# Designing a minibinder for a DUF1572 domain-containing protein

The target is a DUF1572 domain-containing protein from the Bacteroidota/Chlorobiota group.

Target sequence: MATKYTDNLRKLFRNYKSLSERAMAQLDNSQMHWRRDEHSNNVATIAKHMAGNMISRFTNFLTEDGEKPWRNRESEFDDDFSSREQLMDYWEKGWQCLFDAIEPLTDEGLDRTVKIRNEPHTVLEALNRQLTHYAYHAGQIVLLAKMQKGAEFESLSIPRGKSEEFNARMFS

Starting binder sequence: STSEEMFEKAAEMLEKIMAGEADPDEYQDFNDLFWELEEKAEEDGDVEMMFKMAELMDKFLYNN

Structure prediction before any mutation:
Amino acid sequence: MATKYTDNLRKLFRNYKSLSERAMAQLDNSQMHWRRDEHSNNVATIAKHMAGNMISRFTNFLTEDGEKPWRNRESEFDDDFSSREQLMDYWEKGWQCLFDAIEPLTDEGLDRTVKIRNEPHTVLEALNRQLTHYAYHAGQIVLLAKMQKGAEFESLSIPRGKSEEFNARMFS
Amino acid sequence: STSEEMFEKAAEMLEKIMAGEADPDEYQDFNDLFWELEEKAEEDGDVEMMFKMAELMDKFLYNN
């Protein structure tokens, strides 16, 4: 079965996951949670929102509406995980839900209809919507990480083998 | 439309950020405006605006 499009989608999702993680890896805990006021989003709440959105959209992706009645969207913007480990566990849960849902897809299945908030989408349209959504949130994570690191921010376009003074350095 | 005005303002702010001319408050101003734009695009079902937002952020990602 043809998988050119679905293989590319899986690659693009992995790339945005990786970009987000490489940006977050440069941040200490205070930088992850920094925000100007309680009405602003920070890196932690953006990551939480992305994972919550993924779990809603991709649980039973082909058979249930992408907006689940049990989703607590409002709580996604509360910066209330007790540790970075808890946040990143939730982040991985979201991405795993997404990858489990799209792993069996082939290009043939892209014309099937699913719903998001009762609005019909082809599978292709739904996947493109979610790719677009996570692309600009990954961009926000990188932008906020650059704000926090300033001149010390390591460019994400540089190959990963470049050294980074991230952990336990005092200015973190 | 208000969405188009918000997008153009966001694009101008991002140019300042990419030029290295923005302070941390201006980064946060951009992020808050971008979030407000996303909320409006979701409410309006404005998929085209969402694509424009992703293109804007890809521009940032590939130039930094």

Every structure and binding outcome here comes from prediction, and none has been measured.

## Helix 2 and its neighbours on the target

The starting binder is our first working design. Candidate L14K+E39Y changes Leu14, which grazes target Leu143, and Glu39, which forms a salt bridge with target Arg73. It is predicted to behave as a severely compromised binder. Lys14 finds no stable partner, Tyr39 merely rests against Arg73, and binder Asp58 loses its hydrogen bond to target Tyr16. Either the lost charge pair or the new charge in helix 1 could be responsible.

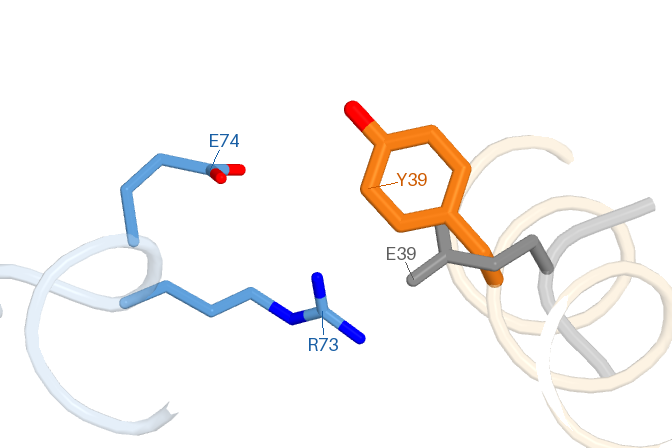
E39Y beside target Arg73 and Glu74, with the old side chain gray, the new one orange and target residues blue, as in all close-ups. In every panel, a dashed line is a polar contact in that particular model; some don't hold up in repeat predictions, and the text doesn't count them.

D32N alters an aspartate that pairs with target Arg36 and hydrogen-bonds to target Ser40. According to the prediction, it makes the binder worse at holding the target. Asn32 keeps the Ser40 bond but cannot form the salt bridge, and binder Asn31 and Asn64 lose bonds to the target backbone. Since the shape hardly changes, the charge likely matters.

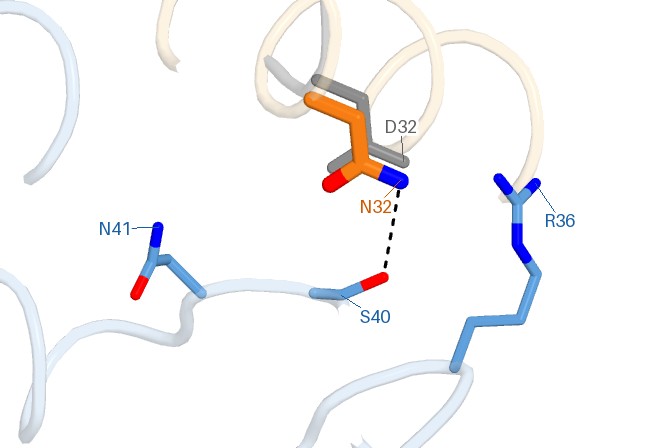
D32N with target Arg36, Ser40 and Asn41.

Q28N shortens a glutamine lying against target Arg36. For this variant, binding probably persists unchanged. Asn28 still meets Arg36 and also touches target Trp34, so a shorter neutral amide seems adequate. The working design stays as it is.

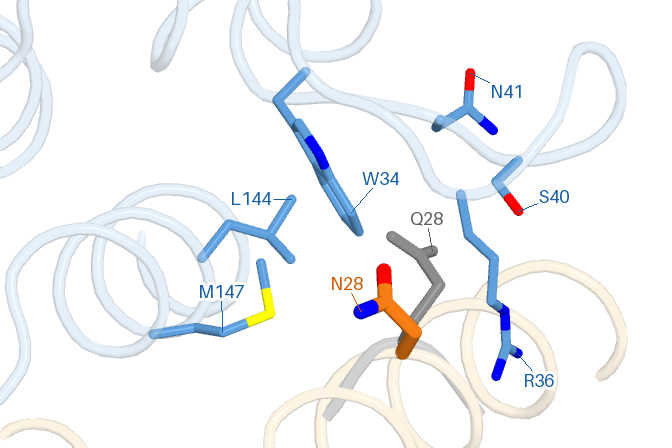
Q28N near target Trp34, Arg36 and Met147.

P24M+F30R replaces Pro24, which contacts target Met147, and Phe30, which contacts target Leu143. The candidate is modelled as a far poorer binder. No reliable placement on the target emerges, so new contacts cannot be read. Burying arginine against leucine would be costly, though the proline may also matter.

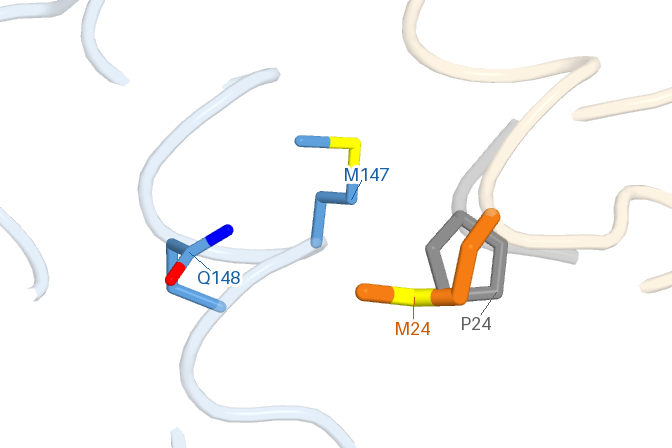
P24M beside target Met147 and Gln148.

## The target's Val142 patch and Arg36 loop

F60R replaces a helix 3 ring that lies across target Val142, Leu143 and Lys146. The prediction makes the binder much worse at holding the target. Arg60 has no lasting contact, although binder Leu61 and Tyr62 find new ones. A positive charge probably suits neither the nonpolar patch nor the nearby lysine.

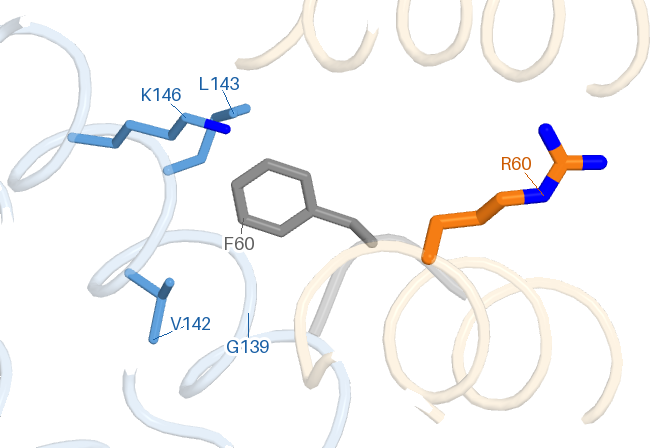
F60R with target Val142, Leu143 and Lys146.

Q28R+L61V changes Gln28, beside target Arg36, and Leu61, which touches target Gly139 and Val142. Predicted binding deteriorates sharply. Val61 contacts target Leu19 and Val142. Arg28 reaches target Trp34 but puts its charge close to Arg36, while binder Asp25 loses its salt bridge to that arginine. Repulsion is a plausible cause, though this candidate alone cannot separate the edits.

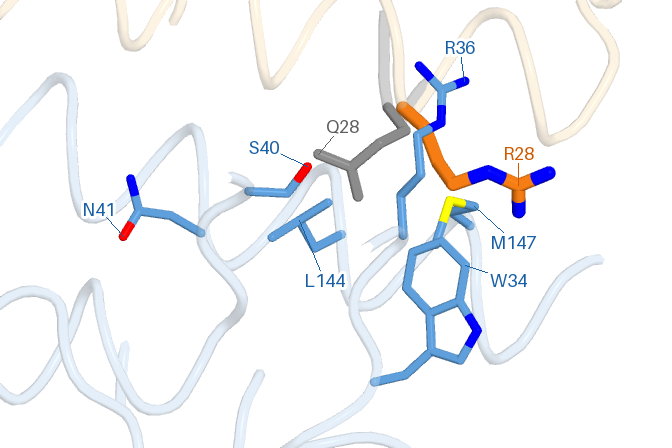
Q28R near target Trp34 and Arg36.

Q28H+F34M combines another substitution beside target Arg36 with replacement of Phe34, which rests on target Tyr136 and Gln140. It is expected to behave as a badly compromised binder. The model cannot settle on a bound arrangement. Flexible methionine may replace the flat ring poorly, but histidine could share the blame.

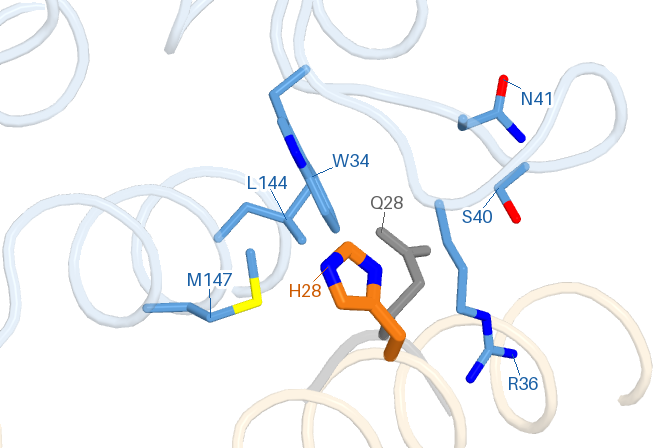
Q28H near target Trp34 and Arg36.

D25S+D29K removes aspartates that each form a salt bridge with target Arg36, Asp25 also making a backbone hydrogen bond to it. According to the prediction, the binder becomes far worse at holding the target. Ser25 loses steady contact and Lys29 only brushes Arg36. The likely problem is that an acidic cluster around the arginine has been stripped down and given a positive charge.

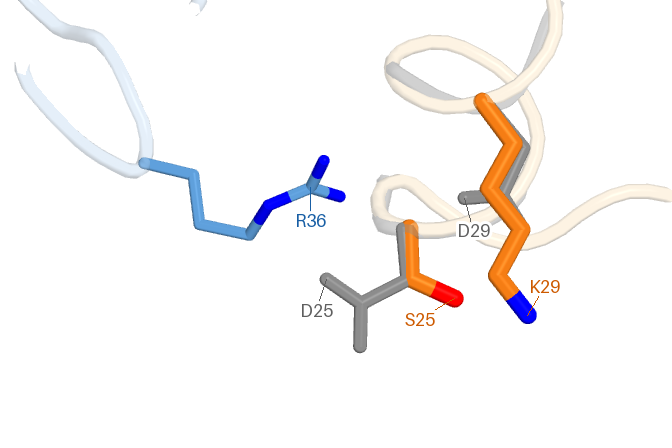
D25S+D29K with target Arg36.

D32S returns to the aspartate that engages target Arg36 and Ser40. Binding probably deteriorates greatly. Ser32 scarcely reaches Arg36 and, unlike asparagine, also gives up the Ser40 bond. The larger penalty suggests that this position needs reach as well as charge.

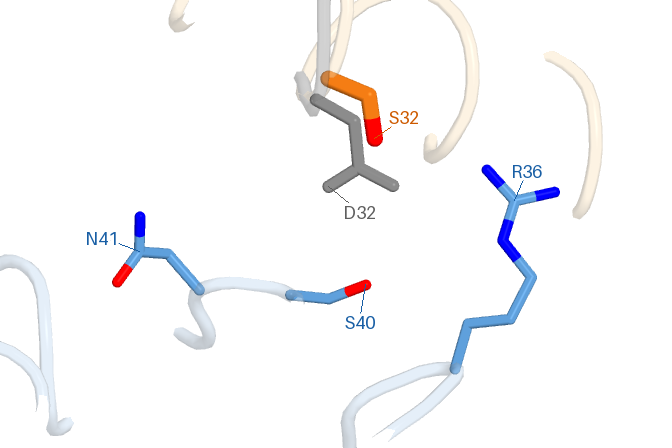
D32S with target Arg36, Ser40 and Asn41.

## Around target Tyr136 and Leu143

F30Q+M57L changes Phe30, on target Leu143, and Met57, which spans target Tyr136, Gly139 and Leu143. The candidate is predicted to be a much weaker binder. Gln30 still touches Leu143, but Leu57 no longer does, and binder Asp58 loses its bond to target Tyr16. Both edits plausibly reduce the nonpolar cover over Leu143.

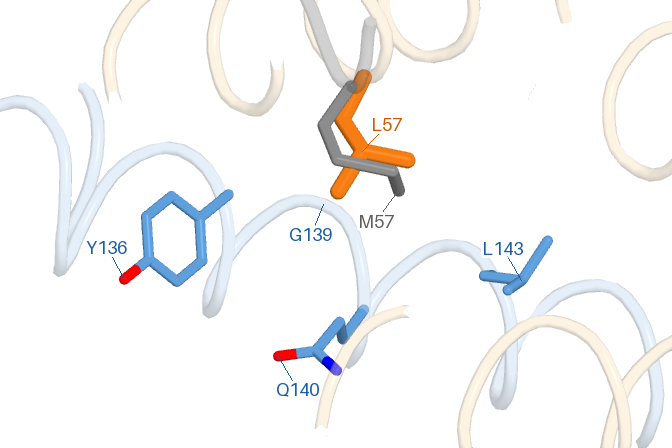
M57L with target Tyr136, Gly139, Gln140 and Leu143.

E38M replaces a glutamate that lies against target Tyr136 and hydrogen-bonds to it. In the prediction, this edit alone makes the binder far worse at holding the target. No trustworthy complex results. Methionine has similar length but lacks the carboxylate, which suggests that this site needs a strong hydrogen-bond acceptor.

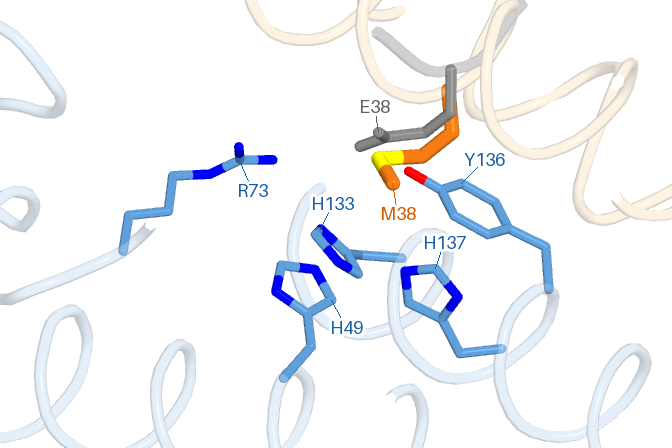
E38M among target His133, Tyr136 and His137.

Y27F+F60V alters Tyr27, on target Leu143 and Met147, and Phe60, on target Val142, Leu143 and Lys146. Binding probably deteriorates. Phe27 keeps the tyrosine's partners, while Val60 falls short of Lys146, and the Asp58 bond to target Tyr16 disappears. The penalty is milder than with Arg60, perhaps because valine still covers part of the patch, but the missing hydroxyl at 27 may contribute.

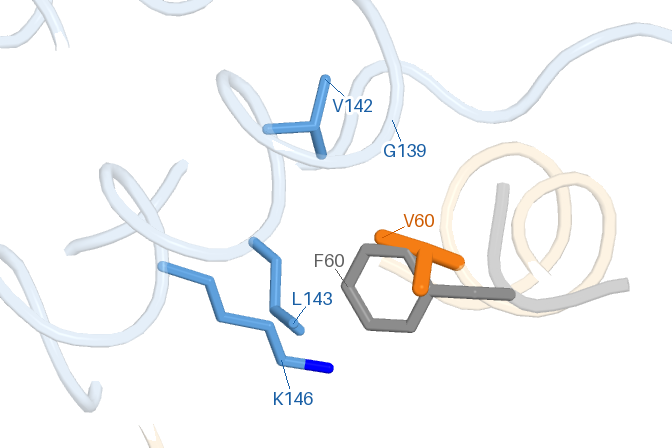
F60V with target Val142, Leu143 and Lys146.

L61V now appears alone, shortening the leucine that touches target Gly139 and Val142. It is predicted to behave as an improved binder and becomes the working design. Val61 keeps Val142 and exchanges Gly139 for target Leu19, where its compact, branched shape may fit better. This also points to Q28R as the harmful edit in Q28R+L61V.

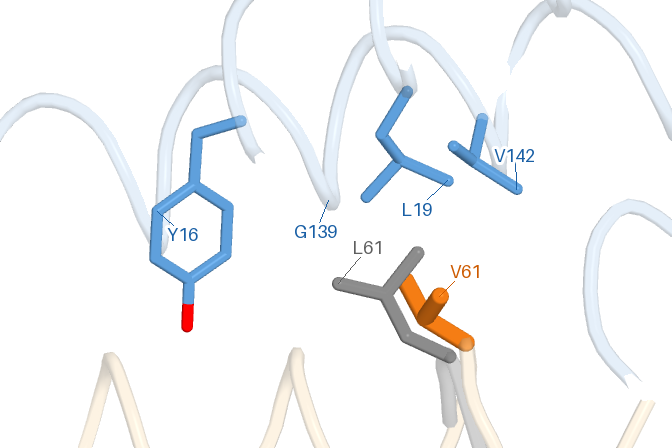
L61V with target Leu19, Gly139 and Val142.

D29Q+W35L changes Asp29, paired with target Arg36, and Trp35, which nestles among target Asn41, Ile46, His49, Phe77 and His137. According to the prediction, the binder holds the target much less well. Gln29 only skims Arg36, Leu35 retains just Asn41, and binder Glu38 loses its bond to target Tyr136. An underfilled pocket and a broken salt bridge are both likely costs.

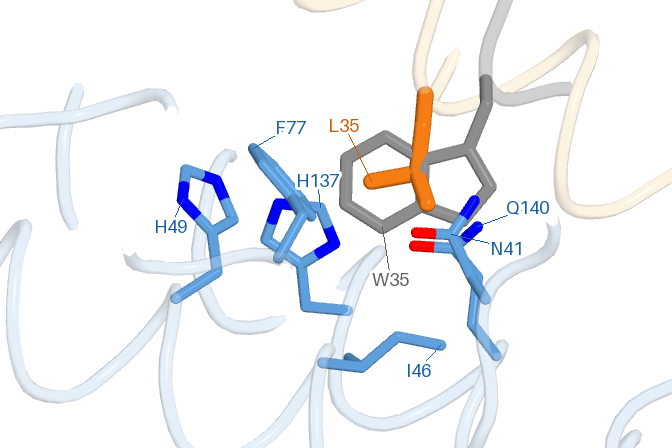
W35L among target Asn41, Ile46, His49, Phe77 and His137.

## The edges of the interface

F51Q+N64S changes Phe51, on target Thr132, and the terminal Asn64, which hydrogen-bonds to target Lys146 and, through the backbone, to Ser155. Binding probably improves, and both edits enter the working design. Gln51 makes only glancing contact with Thr132, and Ser64 keeps just the Ser155 bond. The contacts do not explain the gain, and neither edit can be credited alone.

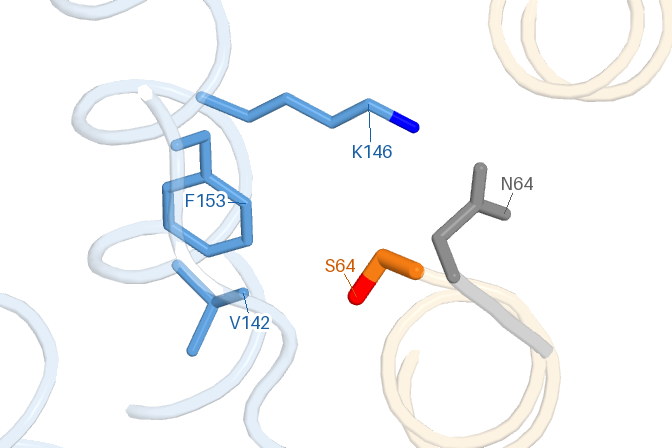
N64S near target Val142, Lys146 and Phe153.

Q28V+V61I alters Gln28, against target Arg36, and Val61, against target Leu19 and Val142. It is modelled as a binder equivalent to the working design and is not kept. Val28 adds target Trp34 and Ile61 adds target Gly139, while binder Asn31 loses its bond to the target Asn41 backbone. Both positions seem to accept these branched side chains, unless opposing effects cancel.

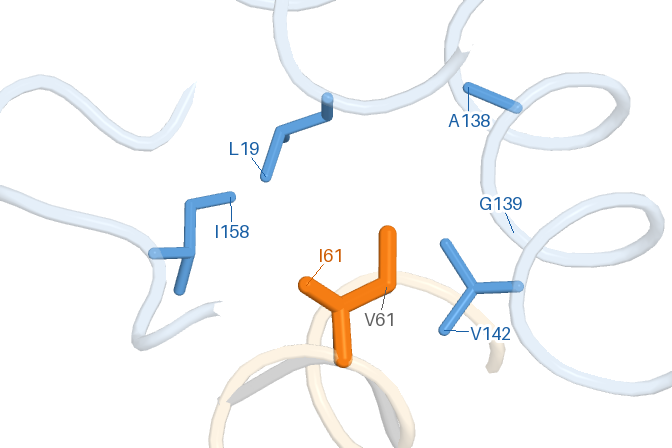
V61I with target Leu19, Gly139 and Val142.

Y27M replaces the ring lying on target Leu143 and Met147. The prediction makes the binder worse at holding the target. Met27 touches only Met147, and binder Pro24 loses its own contact with that residue. A broad ring probably bridges the two nonpolar side chains better than a narrow chain does.

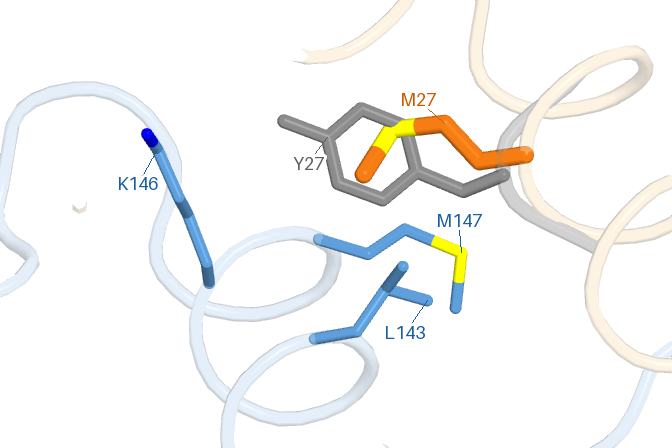
Y27M with target Leu143, Lys146 and Met147.

P24K+V47F changes Pro24, on target Met147, and Val47, which has no regular target partner. For this candidate, binding probably improves, and it becomes the working design. Lys24 lies along target Trp34 and Met147, while Phe47 reaches target Asn128, Arg129 and Thr132. The larger side chains likely extend the interface at both edges, though their separate contributions are unknown.

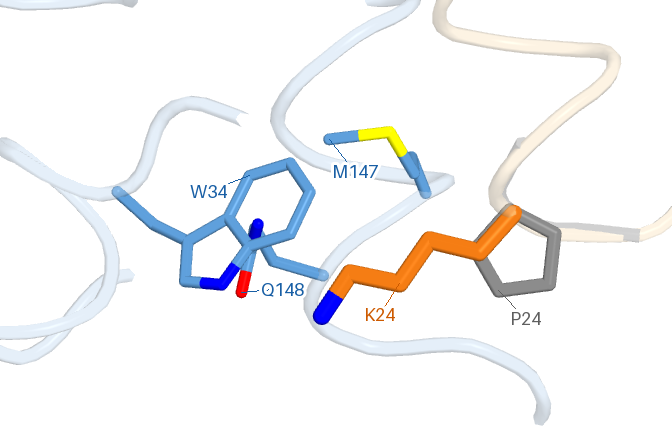
P24K with target Trp34, Met147 and Gln148.

F30Y+F47Y adds hydroxyls to Phe30, on target Leu143, and Phe47, on target Asn128, Arg129 and Thr132. It is predicted to bind about as well as the working design and is not adopted. Tyr30 keeps Leu143. Tyr47 hydrogen-bonds to target Glu119 and Arg129 but leaves Asn128 and Thr132, and binder Met53 loses target Tyr136. The new bonds may simply offset the lost packing.

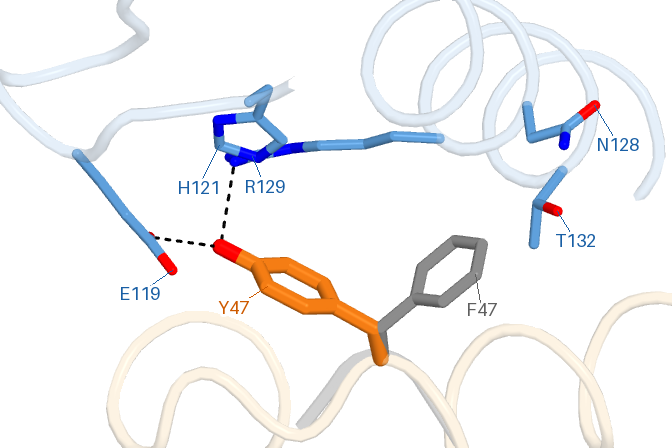
F47Y with target Glu119, Asn128, Arg129 and Thr132.

## The interface as a whole

The best design carries P24K+V47F+F51Q+L61V+N64S. It is predicted to bind far better than the start, with a confidently modelled interface.

Final binder sequence: STSEEMFEKAAEMLEKIMAGEADKDEYQDFNDLFWELEEKAEEDGDFEMMQKMAELMDKFVYNS

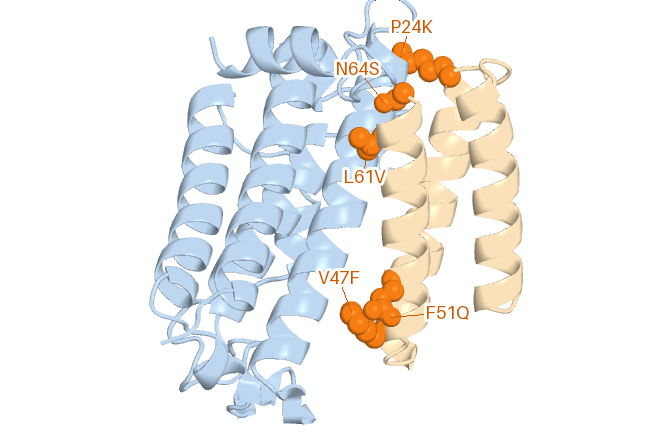
The final complex, with the target pale blue, the binder pale orange and side chains that differ from the start as orange spheres.

The predictions favor an acidic cluster facing target Arg36, made of binder Asp25, Asp29 and Asp32, with the clearest evidence for Asp32. Neighbouring position 28 accepts glutamine, asparagine and apparently valine, but arginine should be avoided. At the centre, they favor Glu38, which in the final model hydrogen-bonds to target His133, Tyr136 and His137. Phe34 and pocket-filling Trp35 also look worth keeping, although each was changed only alongside another edit.

Over target Val142, Leu143 and Met147, the predictions favor broad nonpolar cover from aromatic rings at binder positions 27, 30 and 60, together with Met57. Charged or smaller replacements there accompany weaker predicted binding. Position 61 suits a compact branched residue such as valine, reaching target Leu19. At the edges, Lys24 with an aromatic residue at 47, and Gln51 with Ser64, are favored as pairs.